User: The target is a bacterial PTS sugar transporter subunit IIA: MKIADYLSESLIISDLACSDKNTVLKKFSDCVSQKFPKIPVDEVFTILKDREDLGSTGIGDGIAIPHGKTKKIDTLIVAFARSHEGISFDAIDDQPVKFFFLLLAPEDSASLHLKALAKISRMLKDPKFRERLADAKDATELFQLIQEKDDQV

The starting design is a 64-residue minibinder: MSKEEQKILEQFLEFLATNYEPFMELFEKADDEEAFIEVVIKFAEKNPKEFEEMFEQFLKRYNQ

Backbone model:
Amino acid sequence: MKIADYLSESLIISDLACSDKNTVLKKFSDCVSQKFPKIPVDEVFTILKDREDLGSTGIGDGIAIPHGKTKKIDTLIVAFARSHEGISFDAIDDQPVKFFFLLLAPEDSASLHLKALAKISRMLKDPKFRERLADAKDATELFQLIQEKDDQV
Amino acid sequence: MSKEEQKILEQFLEFLATNYEPFMELFEKADDEEAFIEVVIKFAEKNPKEFEEMFEQFLKRYNQ
Repeated sequence: MKIADYLSESLIISDLACSDKNTVLKKFSDCVSQKFPKIPVDEVFTILKDREDLGSTGIGDGIAIPHGKTKKIDTLIVAFARSHEGISFDAIDDQPVKFFFLLLAPEDSASLHLKALAKISRMLKDPKFRERLADAKDATELFQLIQEKDDQV
Repeated sequence: MSKEEQKILEQFLEFLATNYEPFMELFEKADDEEAFIEVVIKFAEKNPKEFEEMFEQFLKRYNQ
């Protein structure tokens, strides 16, 4: 599976400057709905919020993977955001989150959902890769780094 | 299985996919939910103490 096939520069927020979880989910919702207008922004936010309320998607090491399912898509949607300072996200290790991957999956493709979560987690658990993401200049460089790592794992 | 049990199972599989490196690789190769469950069962049979510890960590975070 290639995560970068579902990502583009327009789905990358290279400098996420906000202070709380709900604002993060809202910014992702705006980004996704602008690219995919079939899904209203409030619906994307509700999907992400409902999943987040079951237990934070902050998996530790500065990483979160906000995610959910919808019947309105027939393939994966992936987005990415970086926070230079980190954002409080109730992560499992109680540390700020600097790297966010958003994942929306078709509701009838449960296997794609878990495979994508596993792949994203493997990519981001590499501390050298996270260091390169932190040092990237812009969305173009972030996208190139994600493509390169995606090919290696 | 009840709807509540199915929801718990899904959340547990997500927890494994994002928090335990051995499952990350194995889940990328699995093609359906039954294959994911088989991977977990085989791990639990070989590693009962580690599995119990992982499940306890999951339960501490579930529905917080």

Where do they meet?

Expert: All structures and outcomes here are computed predictions rather than measurements, and real binding may differ. The binder lies against a target helix that mixes nonpolar Leu114, Leu117 and Ala118 with positively charged Lys115, Lys119 and Arg122. Nearby, binder Glu14 meets target Arg51, His67 and His113, while the binder's tail reaches target Leu54 and Ile92.

User: Should alanine in place of the binder's Glu10, with methionine in place of Phe27, be avoided?

Expert: Not necessarily; the pair is predicted to be neutral. Ala10 gives up a salt bridge to target Lys69, while Met27 settles against target Leu114, Lys115 and Ala118, a patch Phe27 hardly reaches. Loss and gain may cancel. The starting sequence remains the working design.

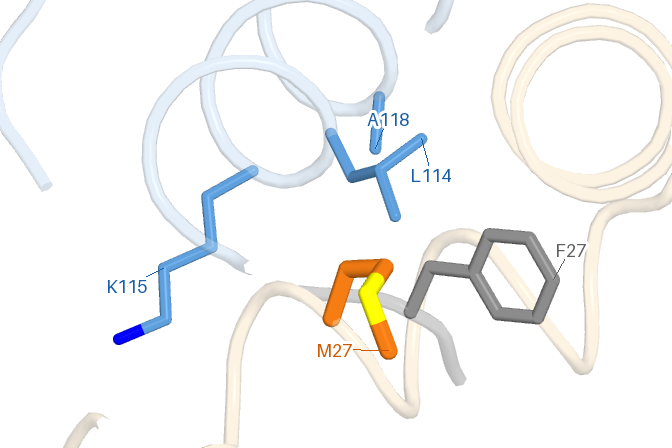
Methionine in place of Phe27 beside target Leu114, Lys115 and Ala118, with the old side chain gray, the new one orange and target residues blue. Here and below, any dashes link polar atoms that lie close in one sampled model; only those that persist from model to model count as bonds in the text.

User: Briefly, what is the expected effect of methionine in place of Leu13?

Expert: Essentially no change in binding is expected, so Leu13 stays. Both side chains rest against target Leu114, which suggests that either nonpolar residue can cover it.

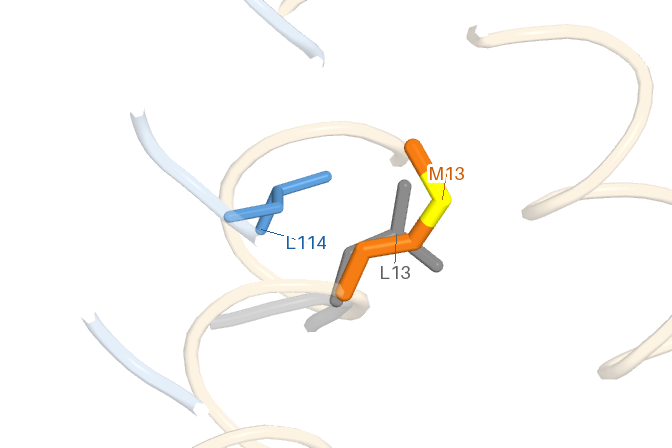
Methionine in place of Leu13, next to target Leu114.

User: Tell me what lysine in place of Thr18, with glutamine in place of Glu25, does to affinity.

Expert: It lowers predicted affinity sharply. In the working design, Thr18 lies against target Ile59 and Leu117, and Glu25 against target Arg122. The variant cannot be placed reliably, so its contacts are unknown. A long, charged lysine may suit that nonpolar patch poorly, but either substitution could be responsible.

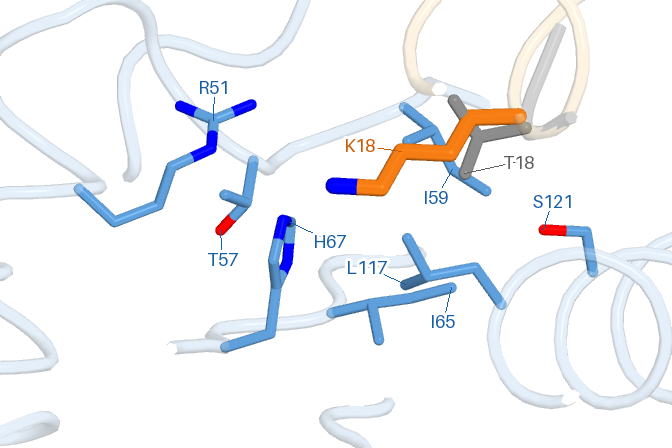
Lysine in place of Thr18, overlaid on the earlier design's pose near target Ile59, Ile65, His67 and Leu117.

User: Claim: the variant with phenylalanine in place of Asp31 and the working design bind about equally. True or false?

Expert: False; the variant is predicted to bind worse. Asp31, in a binder loop, forms a salt bridge with target Lys115, whereas the ring only grazes that lysine and target Ser111. A charge pair is apparently traded for very little.

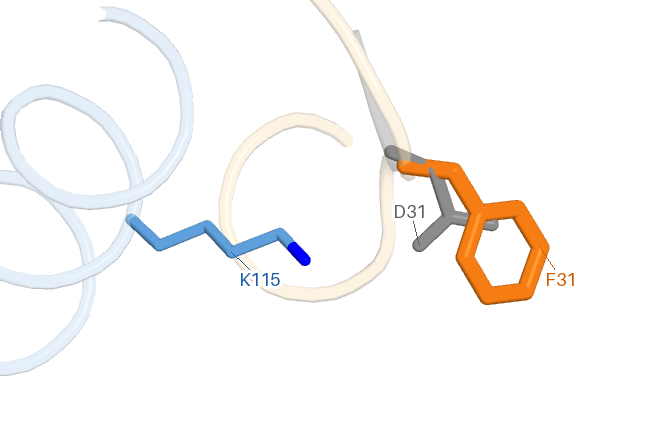
Phenylalanine in place of Asp31, near target Lys115.

User: Does a variant with phenylalanine in place of both Glu10 and Met24, and serine in place of Asp32, retain, exceed or fall short of the working design's binding?

Expert: It retains it in the prediction. Phe10 exchanges the salt bridge with target Lys69 for packing against target Lys69, Ala110, His113 and Leu114. Phe24 covers target Ser121, Arg122 and Lys125 as methionine does, and residue 32 only brushes target Ser111 either way. The added packing brings no clear gain, and the working design stands.

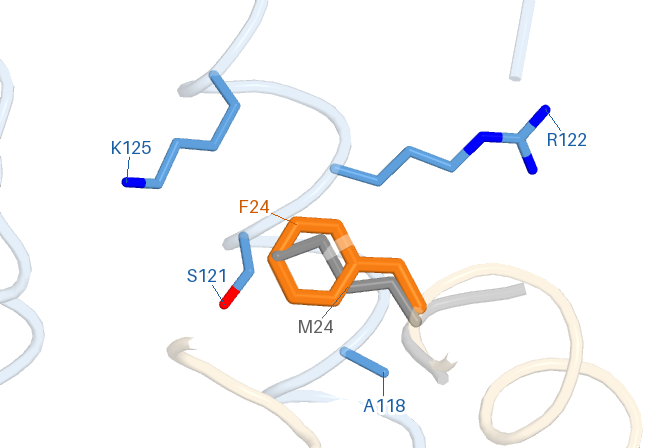
Phenylalanine in place of Met24, with target Ala118, Ser121, Arg122 and Lys125.

User: Should I avoid combining arginine in place of Glu10, aspartate in place of Met24 and isoleucine in place of Asp31?

Expert: Yes, predicted binding drops. Arg10 and Ile31 forfeit the salt bridges to target Lys69 and Lys115. Asp24 pairs with target Arg122, but methionine's packing disappears and binder Glu28 loses its own bridge to that arginine. One new charge pair probably cannot repay these losses.

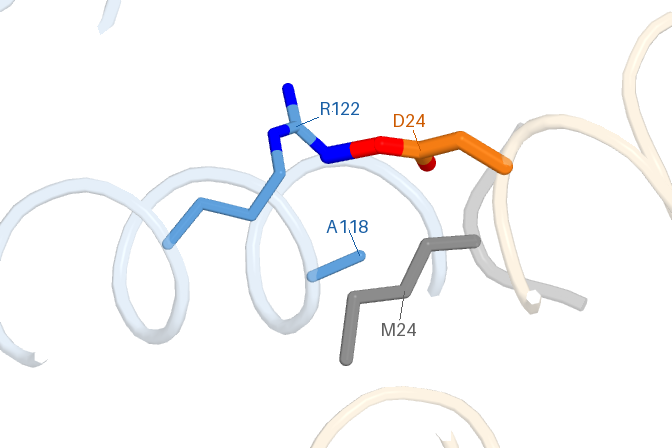
Aspartate in place of Met24 near target Ala118 and Arg122, with the old binder overlaid on the new pose.

User: In short, what is expected from glutamine in place of Glu14, lysine in place of Glu28 and leucine in place of Ala30?

Expert: Binding is expected to diminish greatly. Glu14 ordinarily pairs with target Arg51 and hydrogen-bonds to target His67 and His113, Glu28 pairs with target Arg122, and Ala30 skims target Lys115. No dependable arrangement emerges for the variant. Neutralizing one acid and reversing another opposite arginines is a plausible cause, though the three effects cannot be separated.

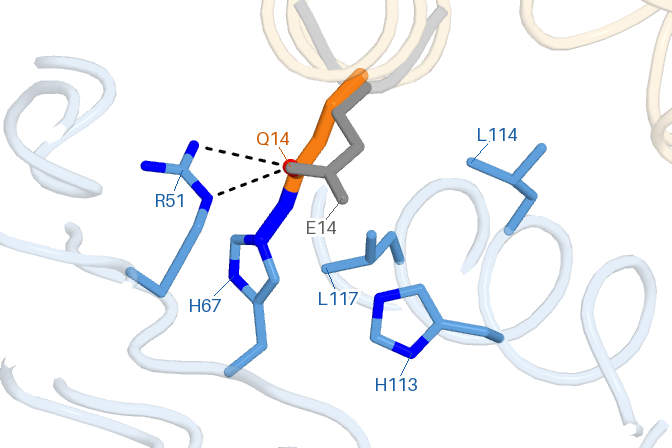
Glutamine in place of Glu14, among target Arg51, His67, His113 and Leu117.

User: Tell me what happens to affinity with phenylalanine in place of both Glu10 and Met24, plus lysine in place of Asn63.

Expert: Predicted affinity rises, and this becomes the working design. Phe10 again spreads over target Lys69, Ala110, His113 and Leu114, and Phe24 keeps methionine's partners. Lys63 preserves a backbone hydrogen bond with target Leu54 and adds packing against it. That may matter, since the earlier variant with both rings is neutral, but that variant also carries Ser32, so lysine is not isolated. In both, binder Tyr62 gains a hydrogen bond to target Arg51 as binder Gln11 loses one.

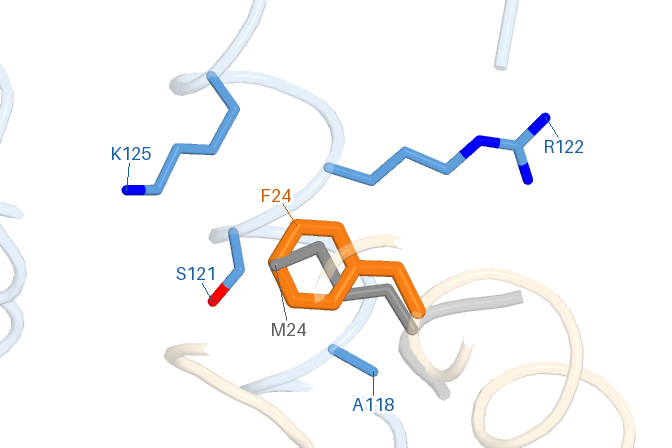
Phenylalanine in place of Met24, facing target Ser121, Arg122 and Lys125.

User: Claim: proline in place of Thr18 leaves binding about equal to the working design's. True or false?

Expert: False; modelled binding is far worse. Pro18 keeps the contact with target Leu117 and adds target Ile59 and Ser121, while binder Ala17 loses its hold on target Ala118 and Ser121. These exchanges hardly explain so large a drop. Proline lacks the backbone hydrogen that helices rely on, so it may distort the binder's first helix.

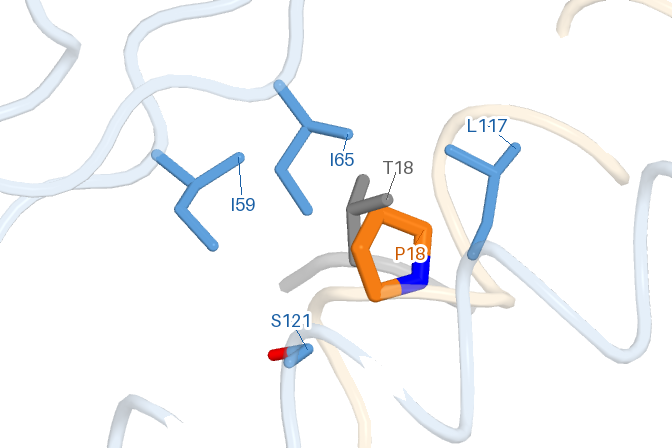
Proline in place of Thr18, with target Ile59, Ile65, Leu117 and Ser121.

User: Determine whether histidine in place of Asn19 retains, exceeds or falls short of the working design's binding.

Expert: It is predicted to exceed it, and His19 is carried forward. Asparagine scarcely reaches target Ile59 and Ile92, while histidine packs against both. Its larger, flat ring probably covers these nonpolar loop residues better.

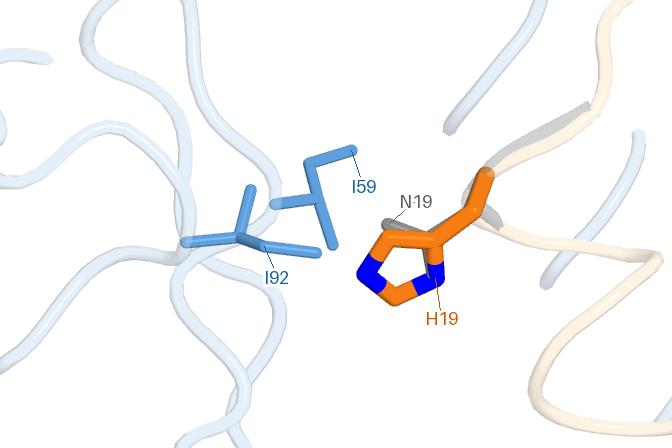
Histidine in place of Asn19, beside target Ile59 and Ile92.

User: Should histidine in place of Gln11, with methionine in place of Leu13, be avoided?

Expert: Yes, computed binding drops. His11 makes fuller contact with target Leu54, and Met13 stays on target Leu114. In the binder's tail, however, Arg61 and Tyr62 lose hydrogen bonds to target Gly58 and Arg51, respectively. Met13 alone is neutral in the starting design, so suspicion falls on His11, perhaps through displacing the tail.

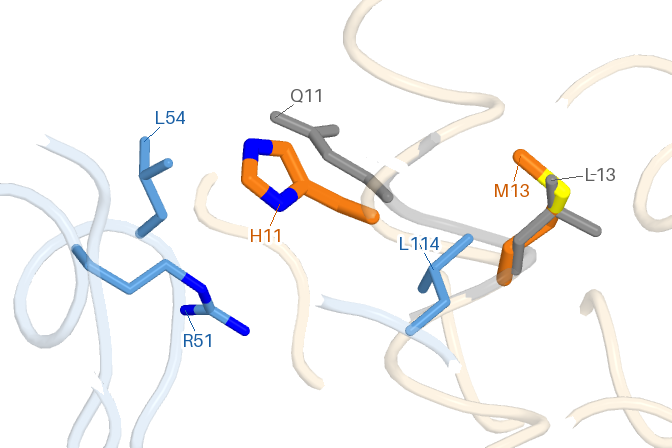
Histidine in place of Gln11 and methionine in place of Leu13, with target Arg51, Leu54 and Leu114.

User: What is the expected effect of asparagine in place of His19, with histidine in place of Phe36?

Expert: It is expected to diminish binding. Asn19 surrenders most of the contact with target Ile59 and Ile92. His36 keeps target Ser111 and Leu114 but not target Lys115, which also loses a hydrogen bond with binder Ala30. Either substitution may contribute.

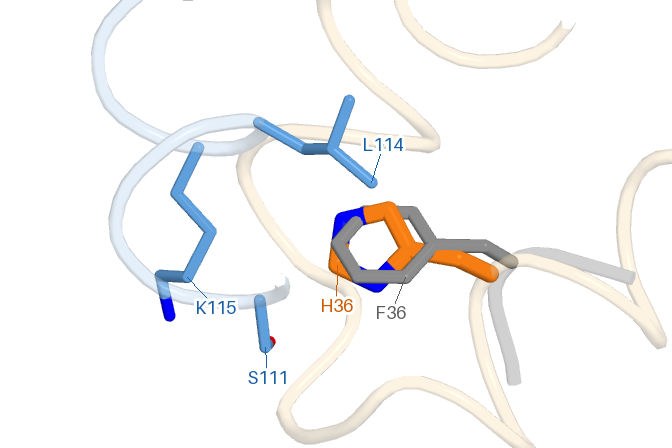
Histidine in place of Phe36, near target Ser111, Leu114 and Lys115.

User: Tell me how affinity responds to histidine in place of both Gln11 and Phe36, with phenylalanine in place of Tyr62.

Expert: The prediction is lower affinity. His11 leans on target Leu54, and His36 exchanges contact with target Lys115 for a hydrogen bond to target Ser111. Phe62, lacking tyrosine's hydroxyl, loses the bond to target Arg51 and lies against Leu54 instead. Both His11 variants lose that bond, which hints at its value without proving it.

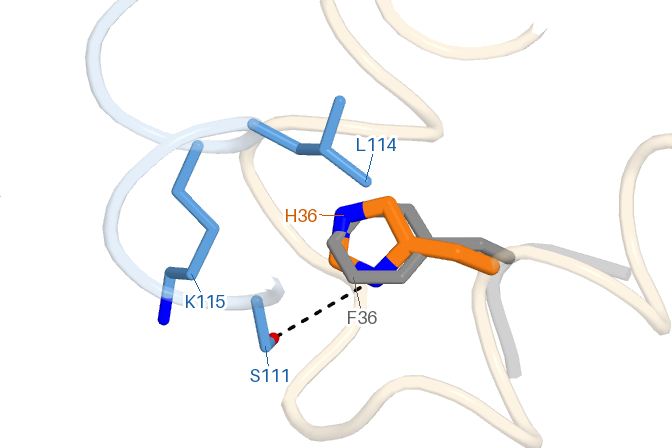
Histidine in place of Phe36, alongside target Ser111, Leu114 and Lys115.

User: Claim: methionine in place of Glu28, serine in place of Asp32 and isoleucine in place of Glu33 together leave binding about the same. True or false?

Expert: False; this variant is modelled to bind worse. Met28 keeps a backbone hydrogen bond to target Lys115, but loses the salt bridge to target Arg122 and the packing on target Ala118 and Lys119. Ser32 changes little, and Ile33 gains contact with target Ala110. Removing an acid from such positive surroundings is a likely cost.

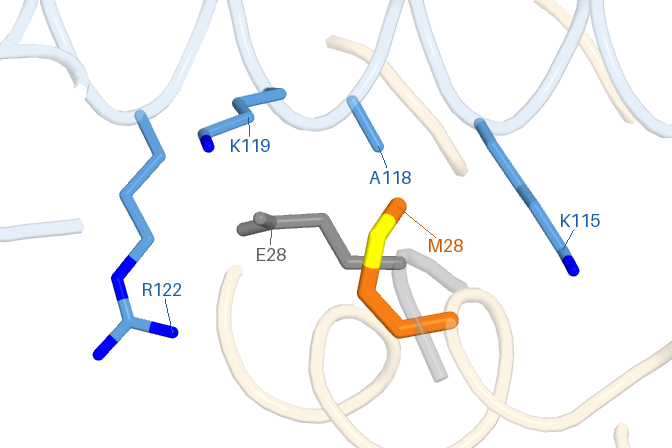
Methionine in place of Glu28, with target Lys115, Ala118, Lys119 and Arg122.

User: With methionine in place of Glu28 and histidine in place of Phe36, does binding match, exceed or fall short of the working design's?

Expert: It is predicted to fall short. Met28 reaches target Met1 and Lys115 but again cannot pair with target Arg122, and His36 lets go of Lys115. In both Met28 variants, binder His19 also slips off target Ile92, suggesting a shift that spreads across the interface.

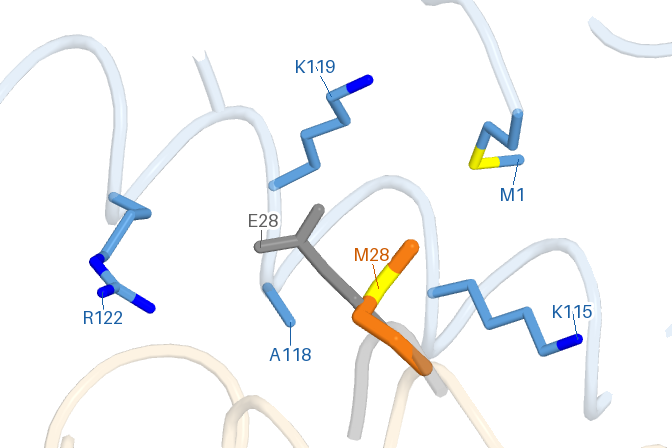
Methionine in place of Glu28, near target Met1, Lys115, Lys119 and Arg122.

User: Should I avoid methionine in place of Leu13, serine in place of Asp32 and histidine in place of Phe36 together?

Expert: No, they boost predicted binding, and all three enter the working design. Met13 keeps the contact with target Leu114. Ser32 now makes a backbone hydrogen bond to target Ser111, and His36 bonds to the same serine, which phenylalanine's ring cannot do, while still touching Leu114. Each substitution also appears in variants predicted to bind worse, so the benefit seems to depend on context, possibly on the paired bonds to Ser111.

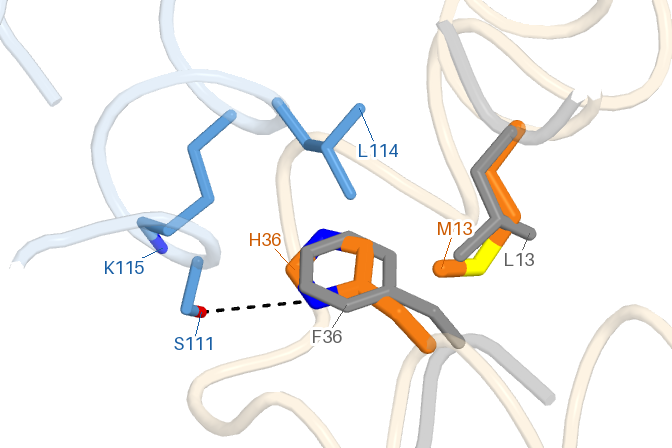
Histidine in place of Phe36 and methionine in place of Leu13, with target Ser111, Leu114 and Lys115.

User: Briefly, what is expected from asparagine in place of His19, isoleucine in place of Glu33 and lysine in place of Glu56?

Expert: No appreciable effect is expected, and the working design stays. Asn19 loosens the contact with target Ile59 and Ile92, Ile33 only skims target Ala110, Ser111 and Leu114, and binder residue 56 has no lasting contact either way. The contacts do not explain why losing His19 is tolerated here.

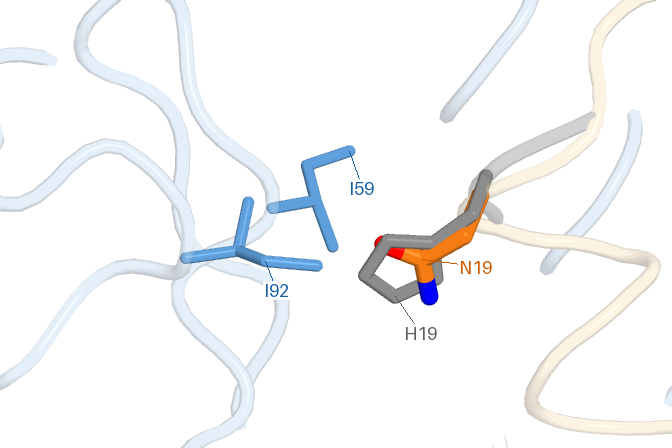
Asparagine in place of His19, beside target Ile59 and Ile92.

User: Tell me what proline in place of Leu26, with isoleucine in place of Glu33, does to affinity.

Expert: It raises predicted affinity, and both are kept. Ile33 now sits against target Ala110 and Ser111, where glutamate only brushes the serine. Binder Phe15 also gains target Ile92, and binder His36 adds a bond to the backbone of target Ser111. Neither Leu26 nor Pro26 holds the target, so any effect of proline is probably indirect, perhaps through reshaping the binder's second helix.

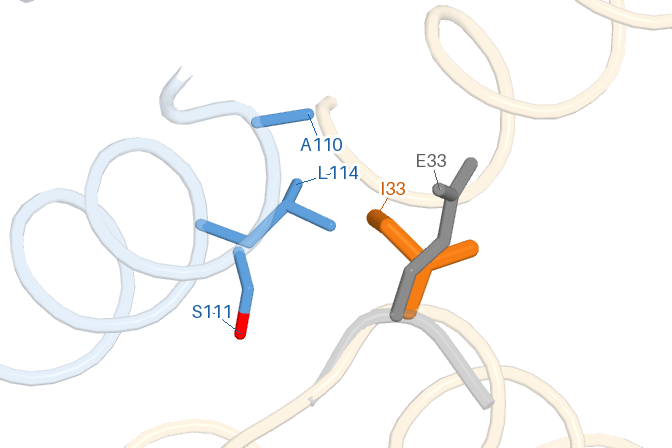
Isoleucine in place of Glu33, near target Ala110, Ser111 and Leu114.

User: Which design is best overall?

Expert: The current working design, which has a confidently modelled interface and is predicted to bind far better than the start: MSKEEQKILFQFMEFLATHYEPFFEPFEKADSIEAHIEVVIKFAEKNPKEFEEMFEQFLKRYKQ

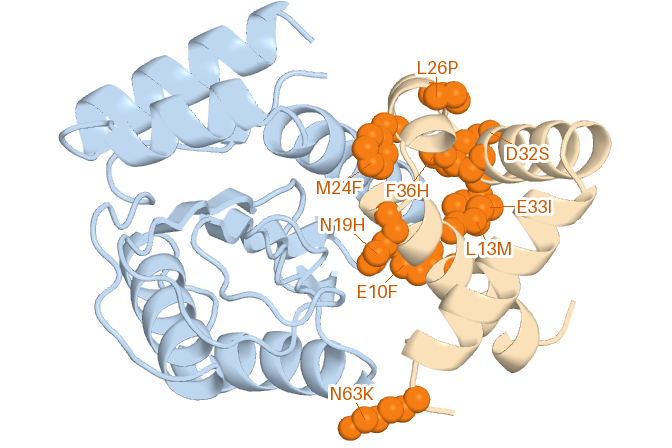
The whole final complex, with the target pale blue, the binder pale orange and side chains that differ from the start as orange spheres.

User: What does this target want from a binder?

Expert: The predictions favor acids facing the target's positive charges: binder Glu14 at target Arg51, Glu25 and Glu28 at target Arg122, and Asp31 at target Lys115. Of these, only Asp31 is tested alone, and the salt bridge from binder position 10 appears dispensable.

They also favor nonpolar or ring-shaped side chains around those pairs: binder Phe10 and leucine or methionine at 13 over target Leu114, Phe24 along target Arg122, Ile33 by target Ala110, and His19 against target Ile59 and Ile92, though its advantage varies with context. Hydrogen bonds complete the interface, from binder Ser32 and His36 to target Ser111, and from the binder's Arg61, Tyr62 and Lys63 to the target's loop backbone, Arg51 and Leu54. Most of the adopted substitutions are supported only in combination.

The predictions argue against proline at binder position 18 and phenylalanine at 31. With less certainty, because other substitutions accompany them, they also disfavor lysine at 18, histidine at 11, and removing the acids at 14 and 28.